# Single swaps in a nanobody directed at a putative F420-dependent enzyme

The target was a putative F420-dependent enzyme from the Terrabacteria group.

Target sequence: MRLNENVRQALTAGHPAHLVTLNEDGSPHVSVVWVGLDGDDIVCGHKTLHQKLKNIQRDARVALSMETGGKTKGLDNYLVINGRASITEGGAPELLNRLAQIYIAPGTTYAPSGTPPGYITRITAERIHGTGPWGEE

Starting nanobody (numbered sequentially, not by an antibody scheme): EVQLVESGGGLVQPGRSLTLSCAASGFTFGNNFVGWYRQAPGKQRELVAAIVDGNTQYADSVKGRFTISRDNAKNSIYLQMNSLRPEDTALYYCAAVDDDNLRFYWGQGTQVTVSS

Structure prediction before any mutation:
């Protein structure tokens, strides 16, 4: 799915994001992640193989939500994305260091030289909704 | 409830030293990412020093003058600032990441002013 500029800005502004994955028994698993963009793909970096990654490897359906700041008609803006995710090995230190400039502060190295390559979650958006300028009709 | 509380700031003359302290409650520093950041008027908050995975890192402007340390028995981190310069004047923040949740915590800041 192509992301409009307002969605792209929200996804790169350093908002904590809630990632929902599905456990083996179908129950929801919720965690906080840092998010970034690679083209129109939403990317997260991970140092270890967390439960959410194992969940995605079994069932690719995910949801992502964040409070984005600002208001529309007096209501706080938020962004929700439903999509499908995949996991690849490698690239996590580089991604986490890029995101640390936004989520923490300029100059921060969160994953120093020698950090193992980790994992990347890549999310393709299928549906975008919420309160805000997200391209709804 | 997590709190990071800085102390040790103040007004000092150039060339002097200060030690900043940060104590945590509701959070254990342990092996998590910990650091000191600073913000001068009209500038962005910037890294001063950090400890991650047993490694220390420093901003180029403070290398050789500042030392970060962690005392897990006291659940505290420190910044020893030697040979202070006027350009070190800033609000200094203690910071930590809960690595499991990528949750970043900031203290309220302690002011360091280096002036004749």
């Amino acid at each position: 799915m192509r992301l409009n500029e307002n969605v792209r800005q929200a996804l790169t502004a350093g908002h904590p994001a809630h990632l929902v994955t599905l456990n083996e028994d179908g129950s929801p698993h919720v965690s906080v992640v840092w998010v970034g963009l690679d083209g129109d793909d939403i990317v997260c970096g991970h140092k270890t193989l967390h439960q959410k990654l194992k969940n995605i490897q079994r069932d690719a359906r995910v949801a992502l939500s964040m409070e984005t700041g600002g208001k529309t008609k007096g209501l706080d803006n938020y962004l929700v994305i439903n999509g499908r995710a995949s996991i690849t090995e490698g690239g996590a230190p580089e991604l986490l260091n890029r995101l640390a400039q936004i989520y923490i502060a300029p100059g921060t190295t969160y994953a120093p030289s020698g950090t193992p390559p980790g994992y990347i979650t890549r999310i393709t958006a299928e549906r975008i909704h919420g309160t805000g300028p997200w391209g709804e009709e | 409830e997590v709190q990071l509380v800085e102390s040790g700031g103040g007004l000092v003359q150039p060339g002097r030293s200060l030690t900043l302290s940060c104590a945590a409650s509701g959070f254990t520093f342990g092996n998590n990412f910990v650091g000191w950041y600073r913000q001068a008027p009209g500038k962005q908050r910037e890294l001063v020093a950090a400890i991650v995975d047993g490694n220390t890192q420093y901003a180029d402007s403070v290398k050789g003058r500042f030392t970060i340390s962690r005392d897990n028995a006291k659940n505290s981190i420190y910044l020893q600032m030697n040979s202070l310069r006027p350009e070190d004047t800033a609000l200094y923040y203690c910071a930590a990441v809960d690595d499991d949740n990528l949750r970043f915590y900031w203290g309220q800041g302690t002011q360091v002013t280096v002036s004749s």

All structures and binding outcomes below were predicted by computation, and none came from an experiment.

Design 1. The swap F33->I replaced a CDR1 ring that rested against target T108 and Y110. In silico, affinity declined relative to the starting sequence, which remained the working design. I33 kept only the contact with Y110. Binder V97 also lost Y110, although binder L102 gained target V33. The shorter, branched side chain probably covered this patch less well.

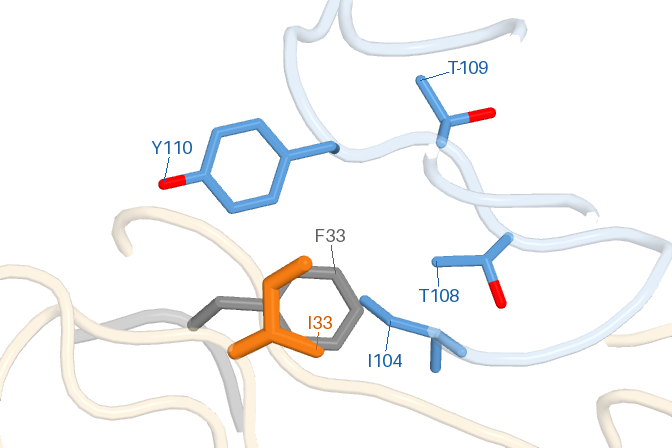
F33->I beside target I104, T108, T109 and Y110, with the old side chain gray, the new one orange and target residues blue. Dashes in these pictures mark polar contacts in a single prediction; the text goes by what most predictions agree on, which may be fewer bonds.

Design 2. F33->M put a flexible chain in place of the same ring beside target T108 and Y110. Predicted binding was indistinguishable from that of the working design, and the swap was not kept. M33 held both contacts and also reached target I104. Taken with the isoleucine result, this suggested that reach mattered more here than aromaticity.

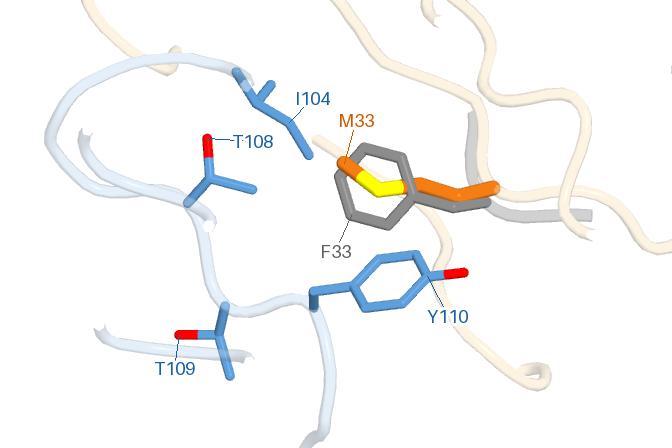
F33->M with target I104, T108, T109 and Y110.

Design 3. Q57->W replaced a CDR2 glutamine that lay against target T109 and hydrogen-bonded to its backbone. The swap was predicted to weaken binding greatly and was dropped. The variant could not be placed reliably on the target, so its contacts were unknown. Loss of the hydrogen bond, added bulk or both may have been responsible.

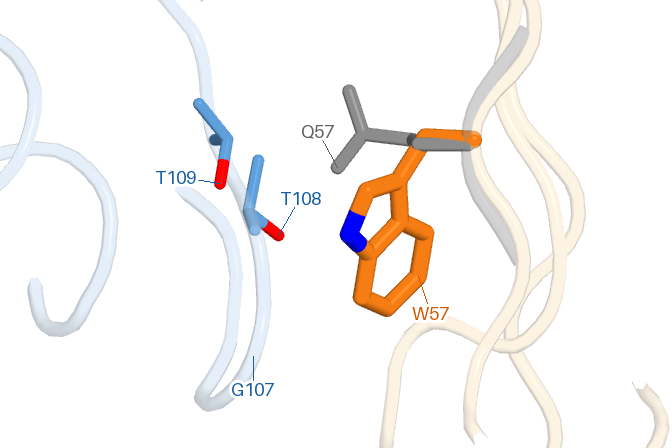
Q57->W laid onto the earlier design's pose, with target G107, T108 and T109.

Design 4. D99->W exchanged a CDR3 aspartate that formed a hydrogen bond with target Y110. Computed affinity fell far below that of the working design, which was retained. No dependable bound arrangement emerged. A carboxylate can accept a hydrogen bond from a tyrosine hydroxyl, a role that the much larger indole probably could not fill.

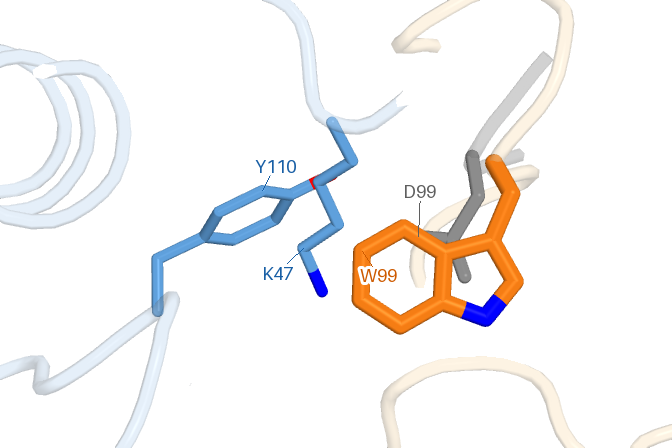
D99->W with target K47 and Y110.

Design 5. D99->F replaced the same hydrogen-bonding partner of target Y110 with a phenyl ring. Set against the working design, the variant showed far inferior modelled binding and was discarded. Its position on the target was again uncertain. The two aromatic swaps together pointed to a need for a small polar residue, without separating the effects of size, charge and hydrogen bonding.

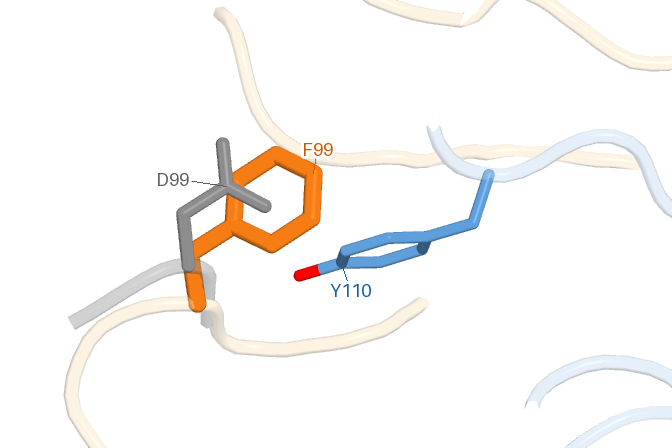
D99->F with target Y110.

Design 6. N55->Y enlarged a CDR2 residue that only grazed target P112. Binding was predicted to stay about the same, and the working design was unchanged. Y55 settled against P112, while binder L47 lost its contact with target G107. Aromatic rings often pair well with proline, but any benefit here appeared small or was offset.

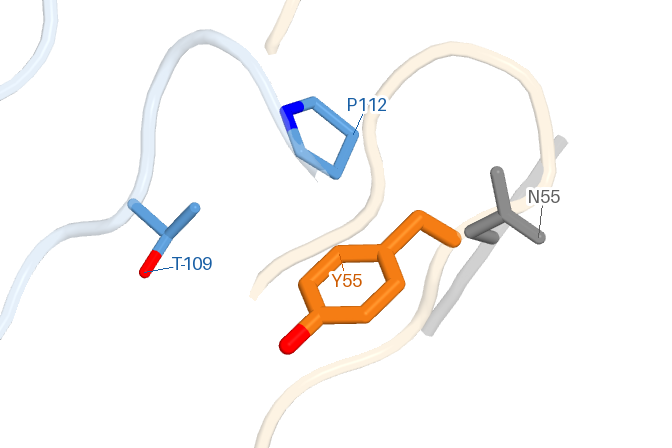
N55->Y with target T109 and P112.

Design 7. L102->V shortened a CDR3 leucine that touched target W34 and Y110 and made a hydrogen bond from its own backbone to W34. In silico, affinity dropped below that of the working design, so leucine stayed. V102 preserved both interactions with W34 but no longer reached Y110, the likely cause of the decline. The salt bridge to target K47 also moved from binder D53 to binder D99.

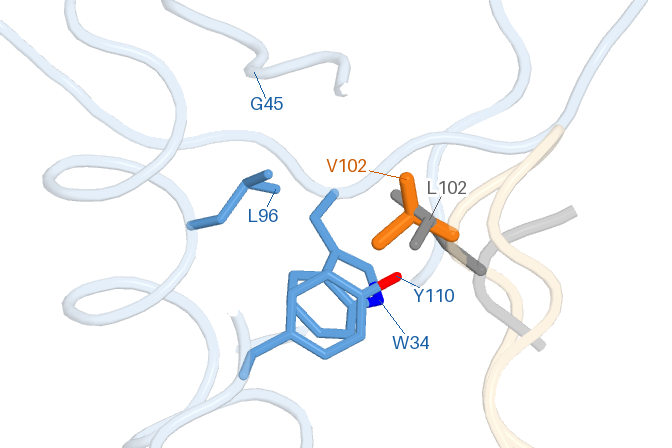
L102->V with target W34, G45, L96 and Y110.

Design 8. L102->W enlarged the same leucine, which spanned target W34 and Y110. Predicted binding was inferior to that of the working design, and the swap was set aside. W102 contacted target V32, V33, W34 and L96, but lost Y110 and the backbone hydrogen bond to W34. Both replacements at this position gave up Y110, suggesting that bridging the two target rings mattered more than touching a wider area.

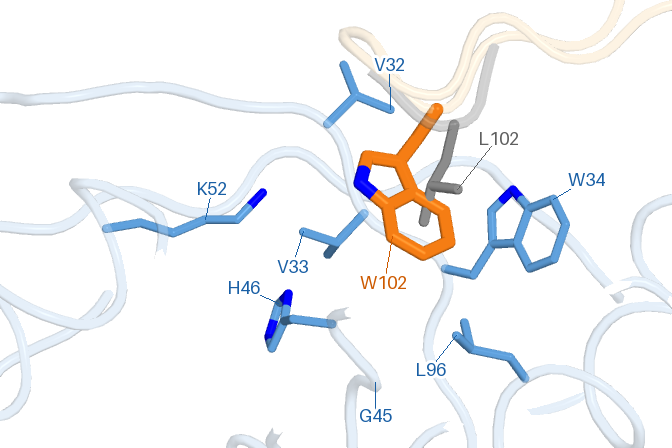
L102->W among target residues including V32, V33, W34 and L96.

Design 9. G54->D added an acidic side chain at a CDR2 position with no persistent target contact. The swap was predicted to leave binding roughly unchanged and was not adopted. D54 likewise found no stable partner. Binder N55 gained contact with target P112, and binder D99 took over the salt bridge to target K47 from binder D53, apparently with little net effect.

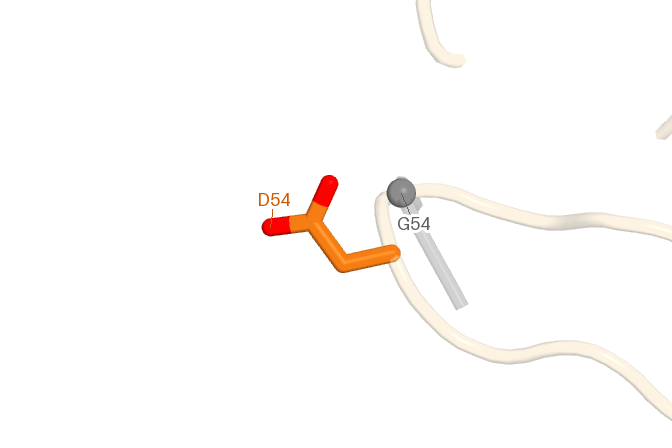
G54->D, with no target residue close enough to be drawn.

Design 10. N101->D placed a negative charge on a CDR3 residue that only brushed target V32. Computed affinity improved, and this variant became the working design. D101 still made only glancing contact with V32, so the contacts did not explain the gain. A longer-range electrostatic effect or a change in loop preference was possible.

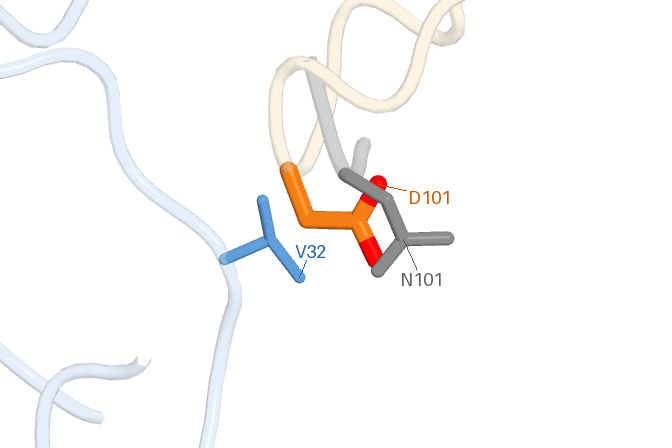
N101->D with target V32.

Design 11. D101->L exchanged the new aspartate, at the edge of contact with target V32, for a hydrophobic residue. Against the working design, modelled binding was far inferior, and aspartate was retained. L101 was just as loosely associated with V32. The contacts again offered no explanation, although the result fitted a preference for polarity or negative charge.

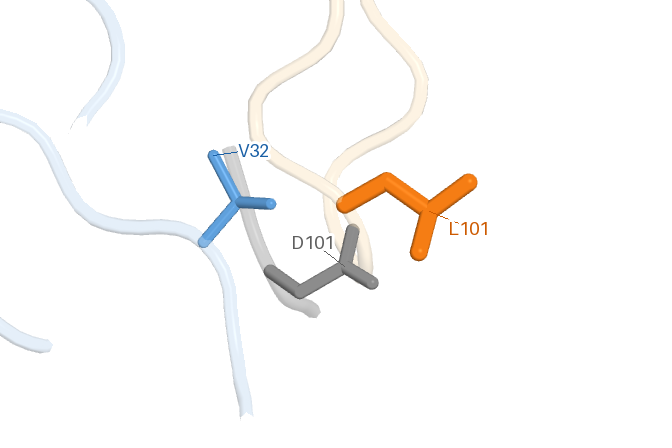
D101->L with target V32.

Design 12. F104->I replaced a CDR3 phenylalanine that had touched target I104 in the starting complex and, in the working design, only skimmed target P16, W34 and Y103. The swap was predicted to strengthen binding greatly and was carried forward with N101->D. Binder I104 nestled against target W34, Y103 and I104. The compact, branched side chain probably fitted this hydrophobic cluster better than the flat ring had.

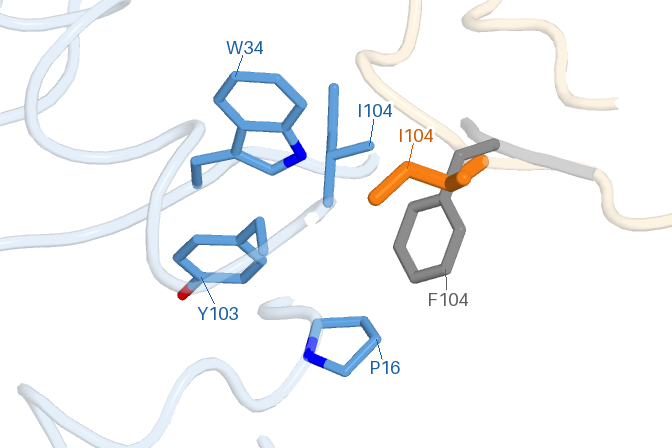
Binder F104->I with target P16, W34, Y103 and I104.

Design 13. D101->W replaced the aspartate, which now lightly touched target S31, V32 and V33. In silico, affinity declined relative to the working design, and the swap was rejected. W101 made closer contact with S31 and V32, but binder I104 lost target W34 and Y103. Removing the charge may have been costly, as with leucine, and the bulky ring may also have disturbed the neighboring fit.

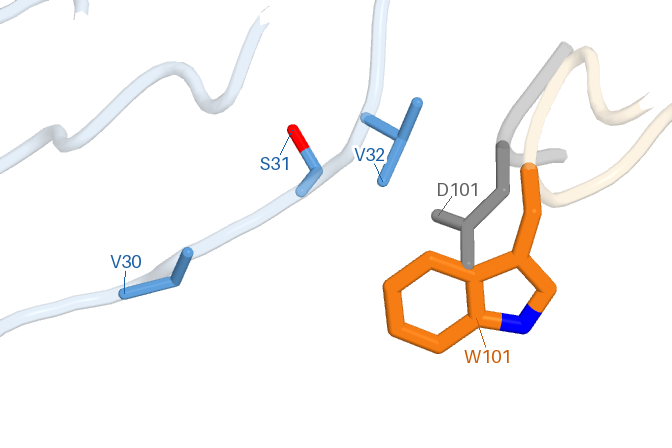
D101->W with target V30, S31 and V32.

Design 14. V52->I added one carbon to a CDR2 side chain that sat against target P112. Predicted binding was comparable to that of the working design, so valine stayed. I52 met the same proline and found no new partner, suggesting that the extra carbon was tolerated but contributed little.

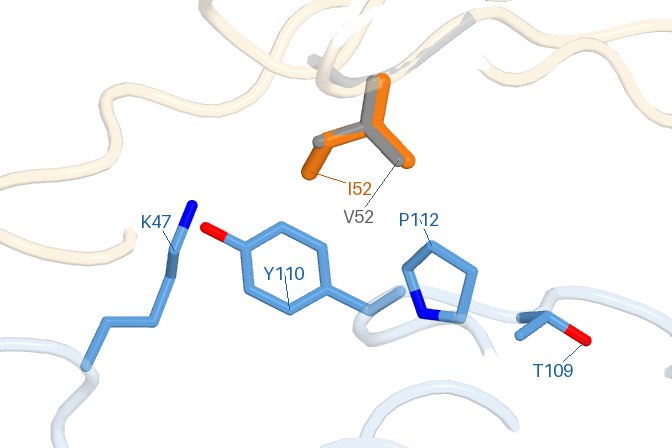
V52->I with target K47, T109, Y110 and P112.

Design 15. N55->F replaced an asparagine that by this stage rested against target P112. With the swap, binding was expected to remain about the same, and the working design was kept. F55 maintained the P112 contact, and binder D101 came into closer contact with target S31. As with tyrosine, a ring seemed to offer no net advantage here.

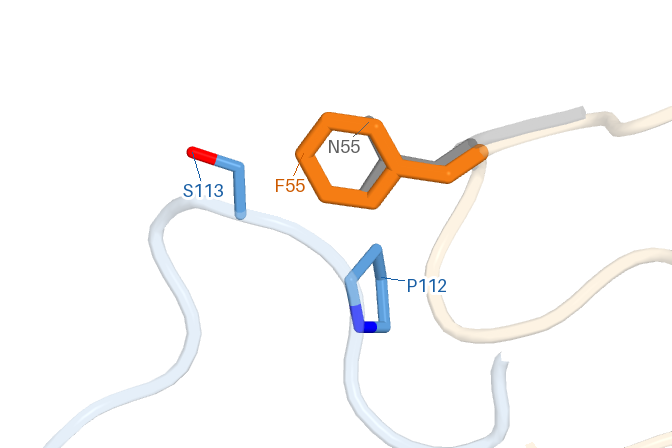
N55->F with target P112 and S113.

The best design overall was design 12, which carried N101->D/F104->I. Its predicted binding was far better than that of the starting nanobody, and its interface was modelled with confidence.

Final sequence: EVQLVESGGGLVQPGRSLTLSCAASGFTFGNNFVGWYRQAPGKQRELVAAIVDGNTQYADSVKGRFTISRDNAKNSIYLQMNSLRPEDTALYYCAAVDDDDLRIYWGQGTQVTVSS

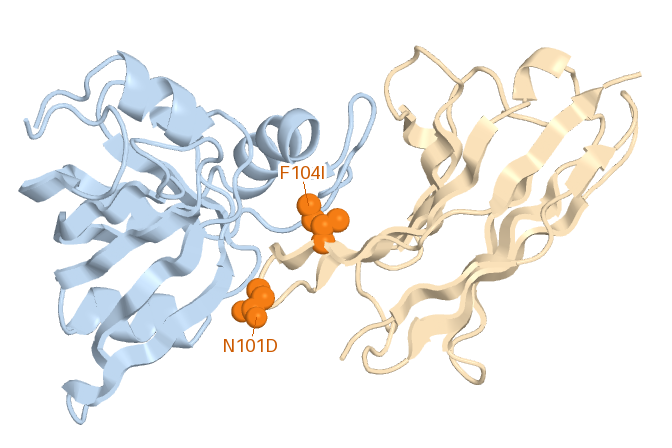
The final complex, with the target pale blue, the binder pale orange and the side chains of N101->D/F104->I as orange spheres.

The predictions favored a binder that covered target W34, the helical residues Y103 and I104, and the following loop through P112. In binder CDR3, they favored hydrophobic side chains of suitable shape: isoleucine at 104 against target W34, Y103 and I104, and leucine at 102 to bridge target W34 and Y110 while keeping its backbone hydrogen bond. Aspartate was preferred at binder 99, where it hydrogen-bonded to target Y110, and at binder 101, where the reason remained unclear.

Along the target loop, the predictions favored phenylalanine or methionine at binder 33 to reach target T108 and Y110, and glutamine at binder 57 to bond with the backbone of target T109. Binder V97 and the framework residues Y37, L47 and W106 completed the modelled interface, with Y37 hydrogen-bonding to target T108, but none of these was varied. Binder positions 52, 54 and 55 tolerated the swaps tried without benefit. The predictions argued against aromatic replacements for the binder's hydrogen-bonding residues at 57 and 99, shorter branched side chains at 33 and 102, tryptophan at 102, and hydrophobic residues at 101.